Substitutions in a minibinder against a phosphotyrosine protein phosphatase domain

The starting design is a helical minibinder of 94 residues that rests its first and fourth helices against the phosphotyrosine protein phosphatase I domain-containing protein of a Caldilineaceae bacterium. All structures and effects on binding described here are computed, not measured.

Target: MPSILIVCTANQCRSPLGEALLRQLLQADAKGADWQVESAGTWATNGRSAHPDMCIAAEESGLDLYQHQARNVDAISLEQYNLILTMEQSHKEALQIEFPSIRNRVFLLSEMLGVTYDIPDPIGGPLDDYRATVRELKRLLQLSLPRIIELTQST

Starting design: SKEEELRKLMARAKAFVSSLNFGDLTDAVFSFFLENFEEISERGKELAREKIKAFLESKGLSEELSEEAKEAFYEAMYEFSVQFGKRLRKILER

In silico complex, binder last:
């Protein structure tokens, strides 16, 4: 069963949101409807909840993050994932250095559109920063879905 | 090897500091961390907060960041210092 991992730093804001958004998009797609989508962080504390403001902003878009539990990348087997998508270039580089066996499966999310930019962490900002993150990730994942499906299937 | 493990740790540390969104000041933040992580991790959150506050003031960032952003930074640096120190000690004591 194909599986996709979304990675940010703490696994409390960007990657839980990205996980929920991508799962929703795939469930509506004929090819990816039963694929697994999960998330983790390069510097996460296992068991922490998604940030309250991230939960509020996601809920406004029909996404439920209240049951999320953070996981560090050290607590999972990265080899099980067909595709690993990171929020920042530095996340990609750290994973490629630390886990050479999955180097070819790690991409910066914006690379799905042929560009390179980081998705900023909303932590520490007002609620509107979290809302902006929802809008940006929704847009980015919607546009990226065909490439994500293609890469996941071609492994 | 210890060299390979240190490289992995430093890459993860660079990723953490880059995620803090300091732009051109990222290298300065990284240097501050490397000089202070041990004291930050050992002396507790309140002392860590004082050192980090002094650092932010020295870079002119204290007035540019909201109190919420500063608190998030204090927490992140403390947790990072603890975990970095733990991993580094493990590598060096092998």
């Amino acid at each position: 069963m194909p599986s996709i991992l979304i990675v940010c730093t703490a696994n409390q804001c960007r990657s839980p949101l990205g996980e929920a958004l991508l799962r929703q998009l795939l469930q509506a797609d004929a090819k990816g409807a039963d694929w697994q989508v999960e998330s983790a962080g390069t510097w996460a504390t296992n068991g922490r909840s998604a940030h309250p403001d991230m939960c509020i902003a996601a809920e406004e878009s029909g996404l439920d993050l209240y049951q999320h539990q953070a996981r560090n990348v050290d607590a999972i087997s990265l080899e099980q994932y067909n595709l690993i998508l990171t929020m920042e270039q530095s996340h990609k580089e750290a994973l490629q250095i630390e886990f050479p066996s999955i180097r070819n499966r790690v991409f910066l999310l914006s690379e799905m559109l042929g560009v390179t930019y980081d998705i900023p962490d909303p932590i520490g900002g007002p609620l509107d920063d979290y809302r902006a993150t929802v809008r940006e990730l929704k847009r980015l994942l919607q546009l990226s879905l065909p490439r994500i499906i293609e890469l996941t299937q071609s492994t | 090897s210890k060299e390979e493990e240190l490289r992995k740790l430093m890459a993860r540390a660079k990723a953490f500091v880059s995620s803090l969104n300091f732009g051109d000041l990222t290298d300065a933040v990284f240097s501050f961390f490397l000089e202070n992580f041990e004291e930050i991790s050992e002396r507790g959150k309140e002392l860590a907060r004082e050192k980090i506050k002094a650092f932010l003031e020295s870079k002119g960032l204290s007035e540019e960041l909201s109190e919420e952003a500063k608190e998030a930074f204090y927490e992140a640096m403390y947790e990072f210092s603890v975990q970095f120190g733990k991993r580094l000690r493990k590598i060096l004591e092998r």

Binder residues L9, R12, F80 and Q83 gather around W43, on a target loop. On helix 1, K8, A11 and A15 lie along the target's helical stretch from S90 to E98, while R12 forms salt bridges with target D74 and E98. Each step modifies the parent sequence, the best design up to that point.

The first step is E68P+A72G, in helix 4, where E68 grazes target G124 and A72 grazes I123 and G124. Computed binding is essentially unchanged, and the parent stays. P68 still brushes G124 and G72 has no lasting contact, suggesting that the old side chains contribute little.

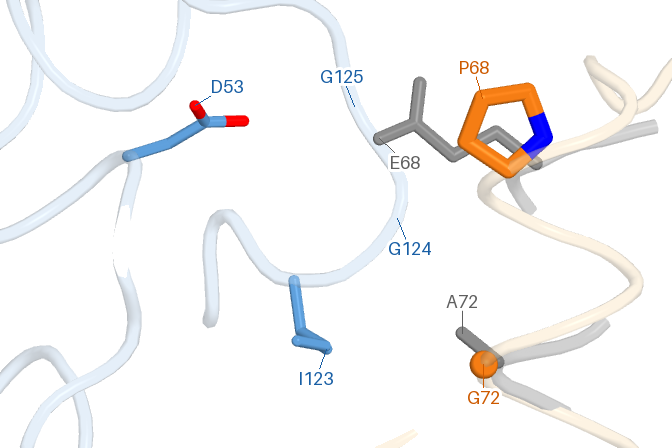
E68P+A72G beside target D53, I123, G124 and G125, with old side chains gray, new ones orange and target residues blue. Throughout, dashed lines are the polar contacts of just the one model drawn; the description keeps to bonds found in a majority of the models.

S18G removes a helix 1 side chain that lightly touches target E88 and S90. The predicted effect is negative, so serine stays. The variant cannot be placed reliably on the target, possibly because glycine loosens the helix.

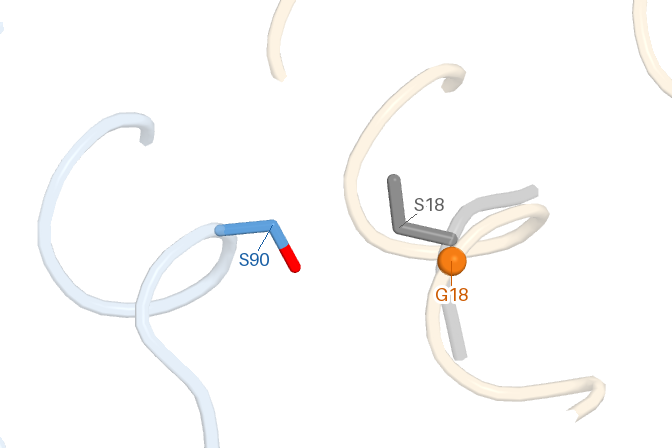
S18G next to target S90.

A69R alters a helix 4 residue whose backbone hydrogen-bonds to that of target G124. Computed binding goes up, and this becomes the parent sequence. R69 keeps that bond and adds one to the backbone of I123, which may secure the helix against this loop.

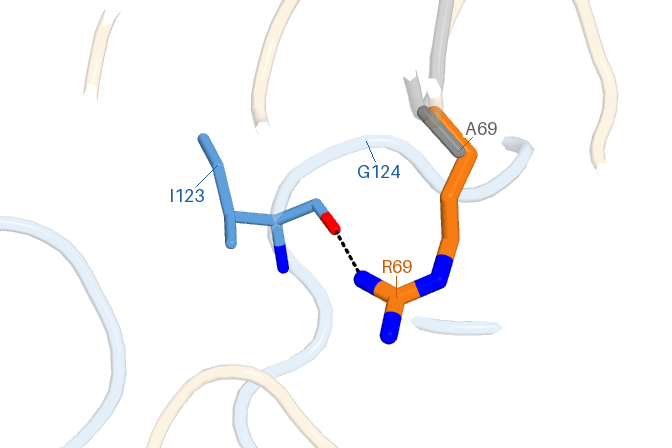
A69R with target I123 and G124.

A15R replaces an alanine resting against target S90. The substitution is expected to reduce affinity sharply and is dropped. No dependable pose emerges; arginine is probably too large for the gap between the helices.

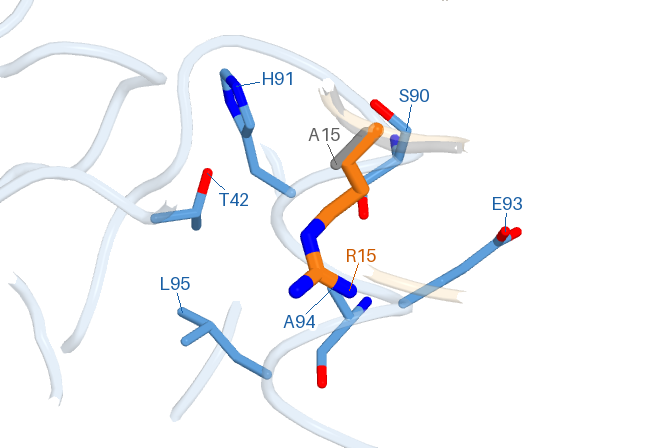
A15R overlaid on the parent's pose, among target T42, S90, H91 and A94.

G85R changes a helix 4 glycine with no lasting target contact. The predicted effect is positive, and R85 is carried forward. It makes no stable contact either, but binder F16 now meets target W43, while A11 leaves I97. The benefit may be indirect, since arginine favors a helix more than glycine does.

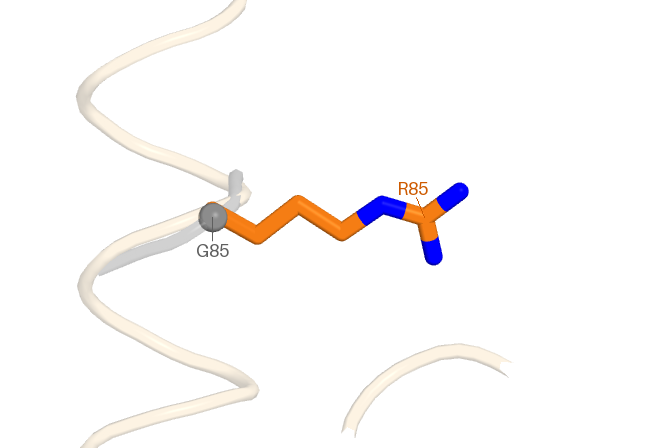
G85R, with no target residue close enough to show.

L20F enlarges a helix 1 residue that also lacks a stable target contact. Computed binding goes down steeply, and leucine is retained. F20 stays off the target, but binder F16 loses target W43, and binder S19 and N21 lose their hydrogen bonds to T9 and D121. Binder L9 gains W43 and R69 pairs with target D129, evidently without compensating. The ring may disturb the binder's own packing.

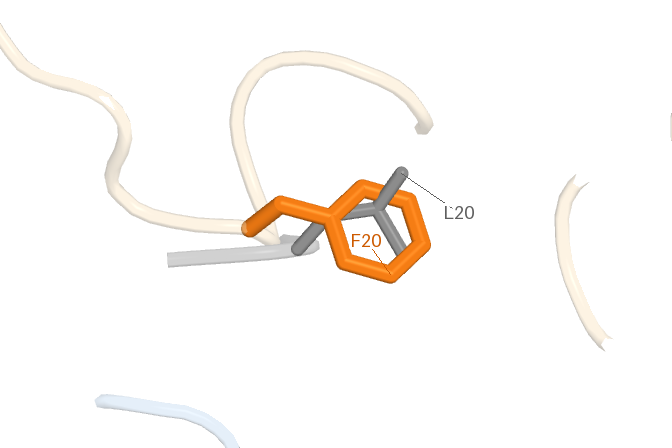
L20F, with no target residue within drawing range.

The next step is R12K+R69Y. Besides its salt bridges, R12 lies against target T42 and W43 and hydrogen-bonds to N72 and the T42 backbone; R69 only skims G124 in the current parent. The pair is expected to reduce affinity greatly and is discarded. The pose becomes uncertain. Lysine probably cannot reproduce arginine's network, though the tyrosine may share responsibility.

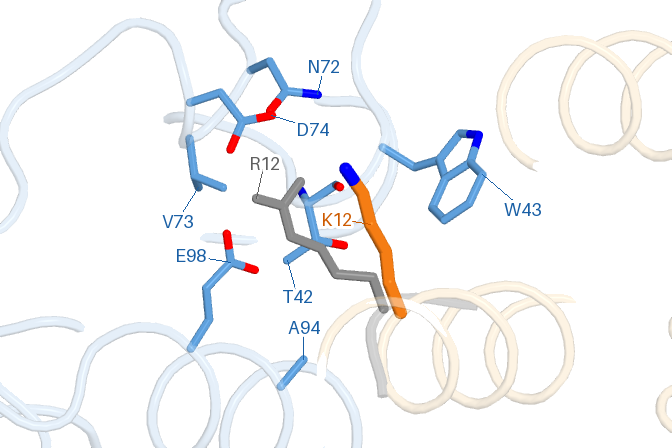
R12K overlaid on the parent's pose, with target T42, W43, N72, D74 and E98.

In S19R+R87Q, the serine being replaced hydrogen-bonds to target T9, and the helix 4 arginine brushes D74 and E98. The predicted effect is strongly negative, leaving the parent in place. With no reliable pose, crowding near T9 is plausible but cannot be separated from the loss of charge at 87.

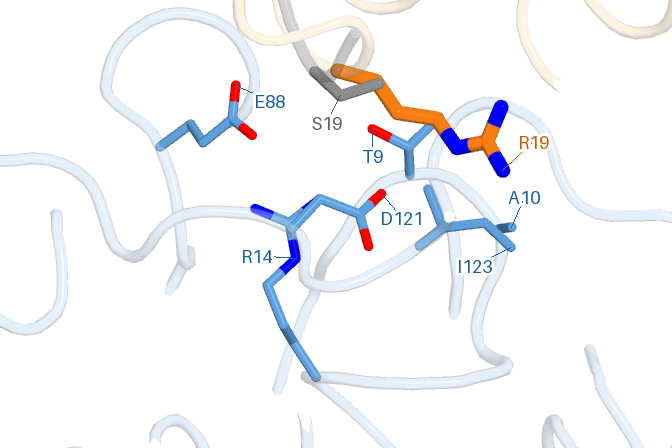
S19R near target T9, R14, E88 and D121.

Q83N shortens a helix 4 side chain lying against target W43. Computed binding goes down, and the substitution is not kept. N83 still touches the tryptophan, and binder L9 gains contact with it as F16 loses contact. The shorter amide may subtly rearrange this cluster.

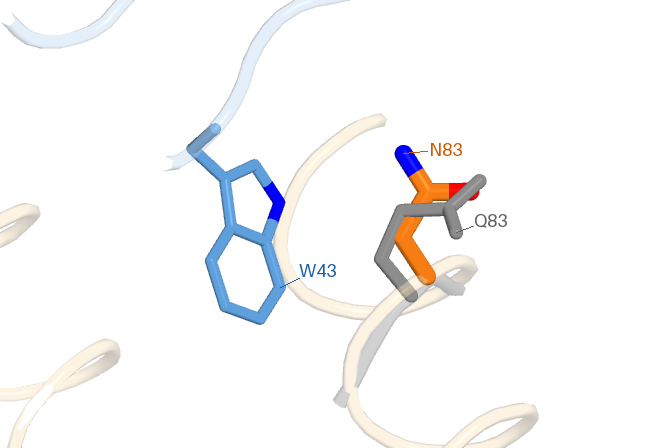
Q83N against target W43.

E79F replaces the helix 4 glutamate that forms a salt bridge with target R48. Computed binding falls a long way, so E79 remains. No trustworthy pose is found, consistent with losing a charge pair and putting a bulky ring in its place.

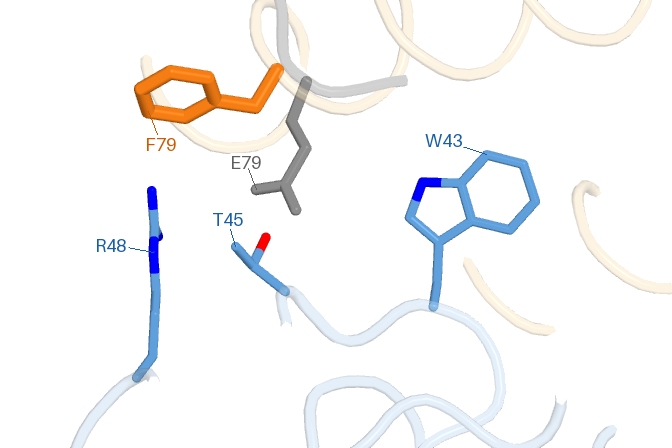
E79F near target W43, T45 and R48.

A13N+F16Y changes helix 1 residues that both lie against target W43. The predicted effect is heavily negative, and neither is adopted. The binder has no well-defined placement. Added size and polarity may suit the tryptophan's surroundings poorly, but either substitution could be responsible.

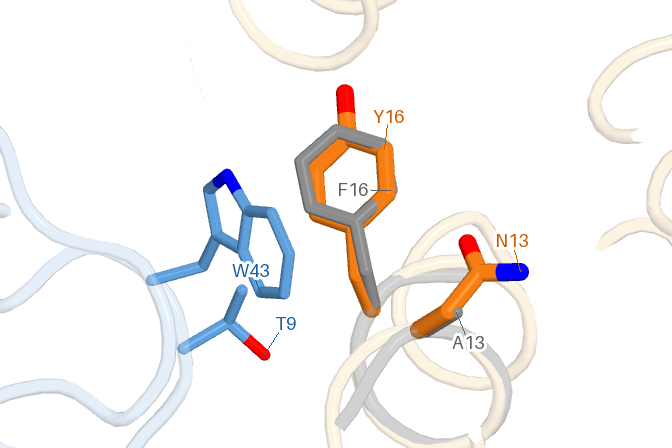
A13N+F16Y with target T9 and W43.

K8R keeps the charge of a lysine that leans on target E98. It is expected to reduce affinity substantially, and lysine stays. The pose is unresolved; perhaps the broader guanidinium group fits less well than a slender lysine.

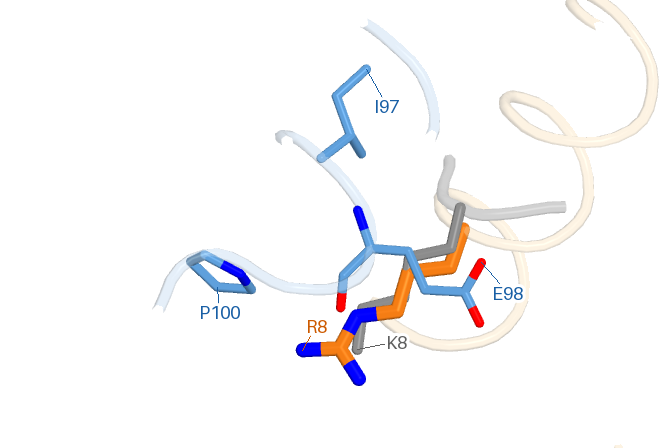
K8R beside target I97, E98 and P100.

N21E alters a binder loop residue that hydrogen-bonds to the backbone of target D121. Computed binding goes down markedly, and the parent is unchanged. E21 keeps the bond and touches target P120, while binder A11 and A72 gain contacts with I97 and I123. However, the new carboxylate lies close to target E88, and repulsion probably outweighs these gains.

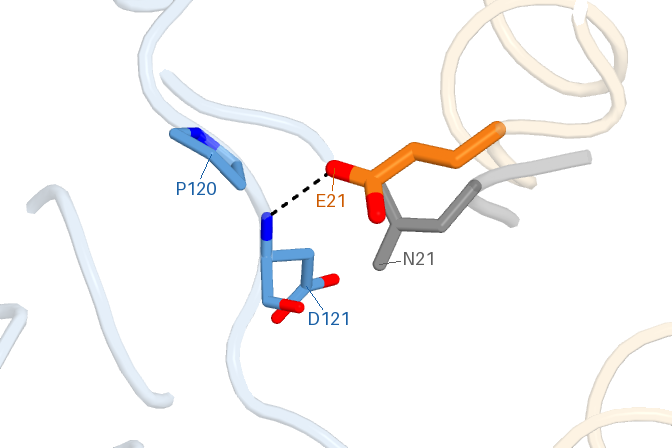
N21E with target P120 and D121.

E3A+Q83D combines a helix 1 position lacking any stable target contact with the glutamine on target W43. The pair is expected to enhance affinity, and both enter the parent sequence. A3 stays clear, whereas D83 lies against W43 and hydrogen-bonds to it. Binder L9 and R87 also gain W43, and F16 reaches target T9. Since the similarly sized asparagine fared worse, a carboxylate accepting the indole's hydrogen bond is an attractive explanation, although E3A may contribute.

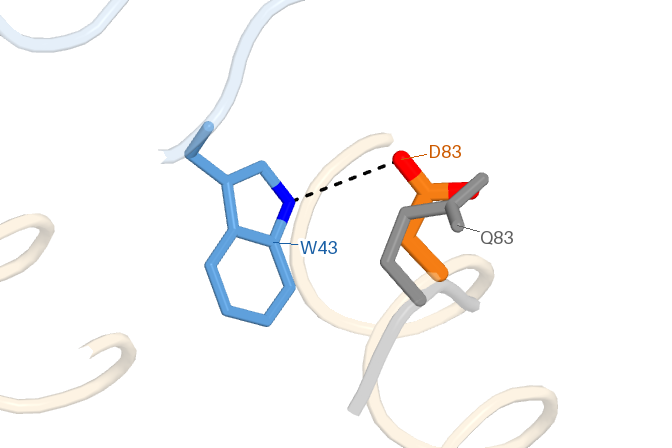
Q83D against target W43.

K8Y puts an aromatic ring in place of the lysine on target E98. The predicted effect is severely negative, and the variant is set aside. As with arginine, no reliable pose results, suggesting that this site disfavors broad side chains whether charged or not.

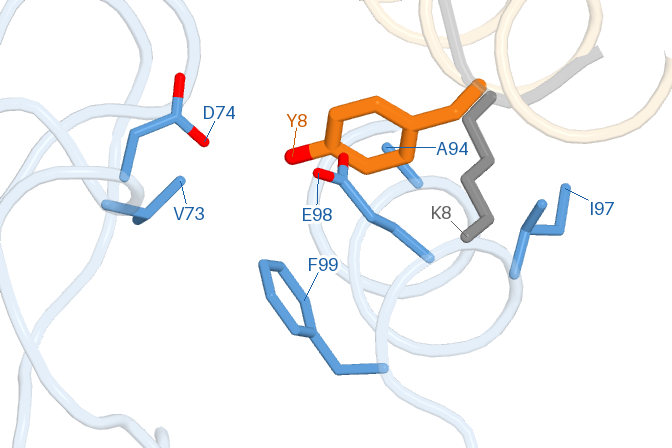
K8Y overlaid on the parent's pose, near target D74, I97, E98 and F99.

R12V substitutes a short, branched residue for the arginine that engages target T42, W43, N72, D74 and E98. Computed binding drops sharply, so R12 is retained. The complex cannot be modelled with confidence. Valine offers neither the reach nor the polar groups that this network appears to need.

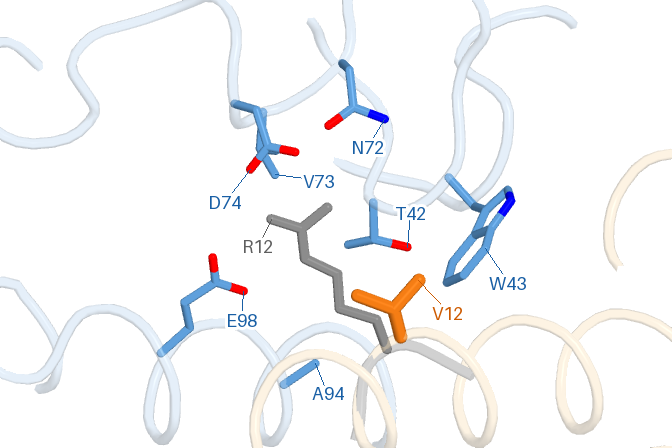
R12V overlaid on the parent's pose, among target T42, W43, N72, D74 and E98.

E79R reverses the charge paired with target R48. This is expected to reduce affinity, and glutamate stays. R79 sits near R48, placing like charges together. Both this and the phenylalanine result point to the value of the salt bridge.

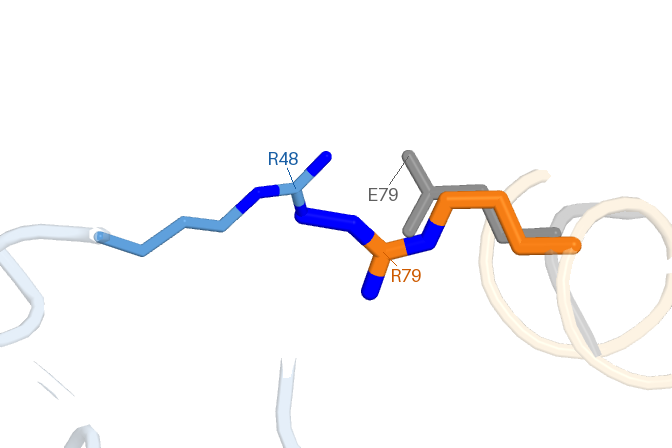
E79R facing target R48.

E68K reverses the charge of the glutamate grazing target G124. Computed binding goes up, and the substitution is kept. K68 forms a salt bridge with target D53, lies along G124 and G125, and hydrogen-bonds to the G125 backbone. Lysine apparently exploits partners that neither glutamate nor proline engages.

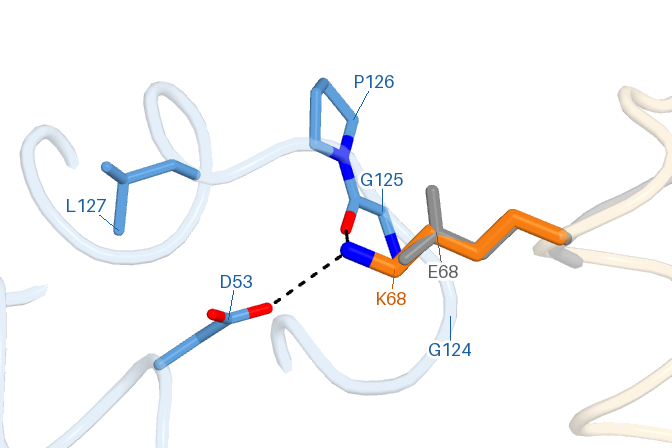
E68K with target D53, G124, G125 and P126.

The best design overall carries E3A+E68K+A69R+Q83D+G85R. Its predicted binding is far better than that of the starting design, and its interface is modelled with confidence.

Final design: SKAEELRKLMARAKAFVSSLNFGDLTDAVFSFFLENFEEISERGKELAREKIKAFLESKGLSEELSEKRKEAFYEAMYEFSVDFRKRLRKILER

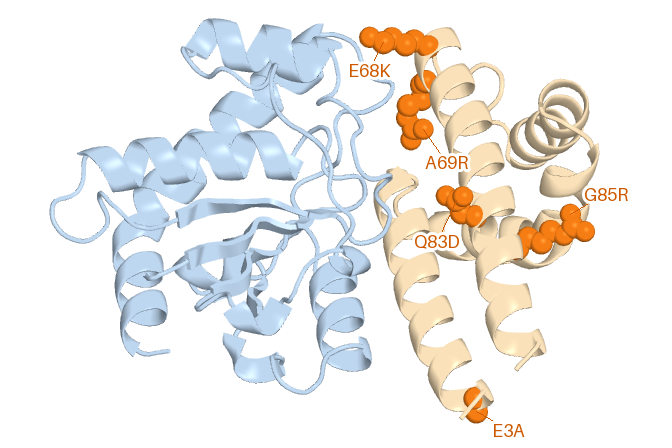
The final complex, with the target pale blue, the binder pale orange and side chains that differ from the start as orange spheres.

The predictions favor a binder that surrounds target W43 with nonpolar surface from L9, F16, F80 and F84, and offers it a hydrogen-bond acceptor at 83, best seen with aspartate. They favor arginine at 12 for the site formed by target T42, N72, D74 and E98, glutamate at 79 opposite R48, and lysine at 68 opposite D53, with R69 alongside the G124 loop. Along helix 1 they prefer a slender lysine at 8, a small residue at 15, and serines at 18 and 19, which in the final model hydrogen-bond to target E88 and T9. Away from the target, arginine is preferred to glycine at 85. They disfavor added bulk at 8, 15 and 20, glycine at 18, an acid at 21 near target E88, and loss of the charges at 12 and 79.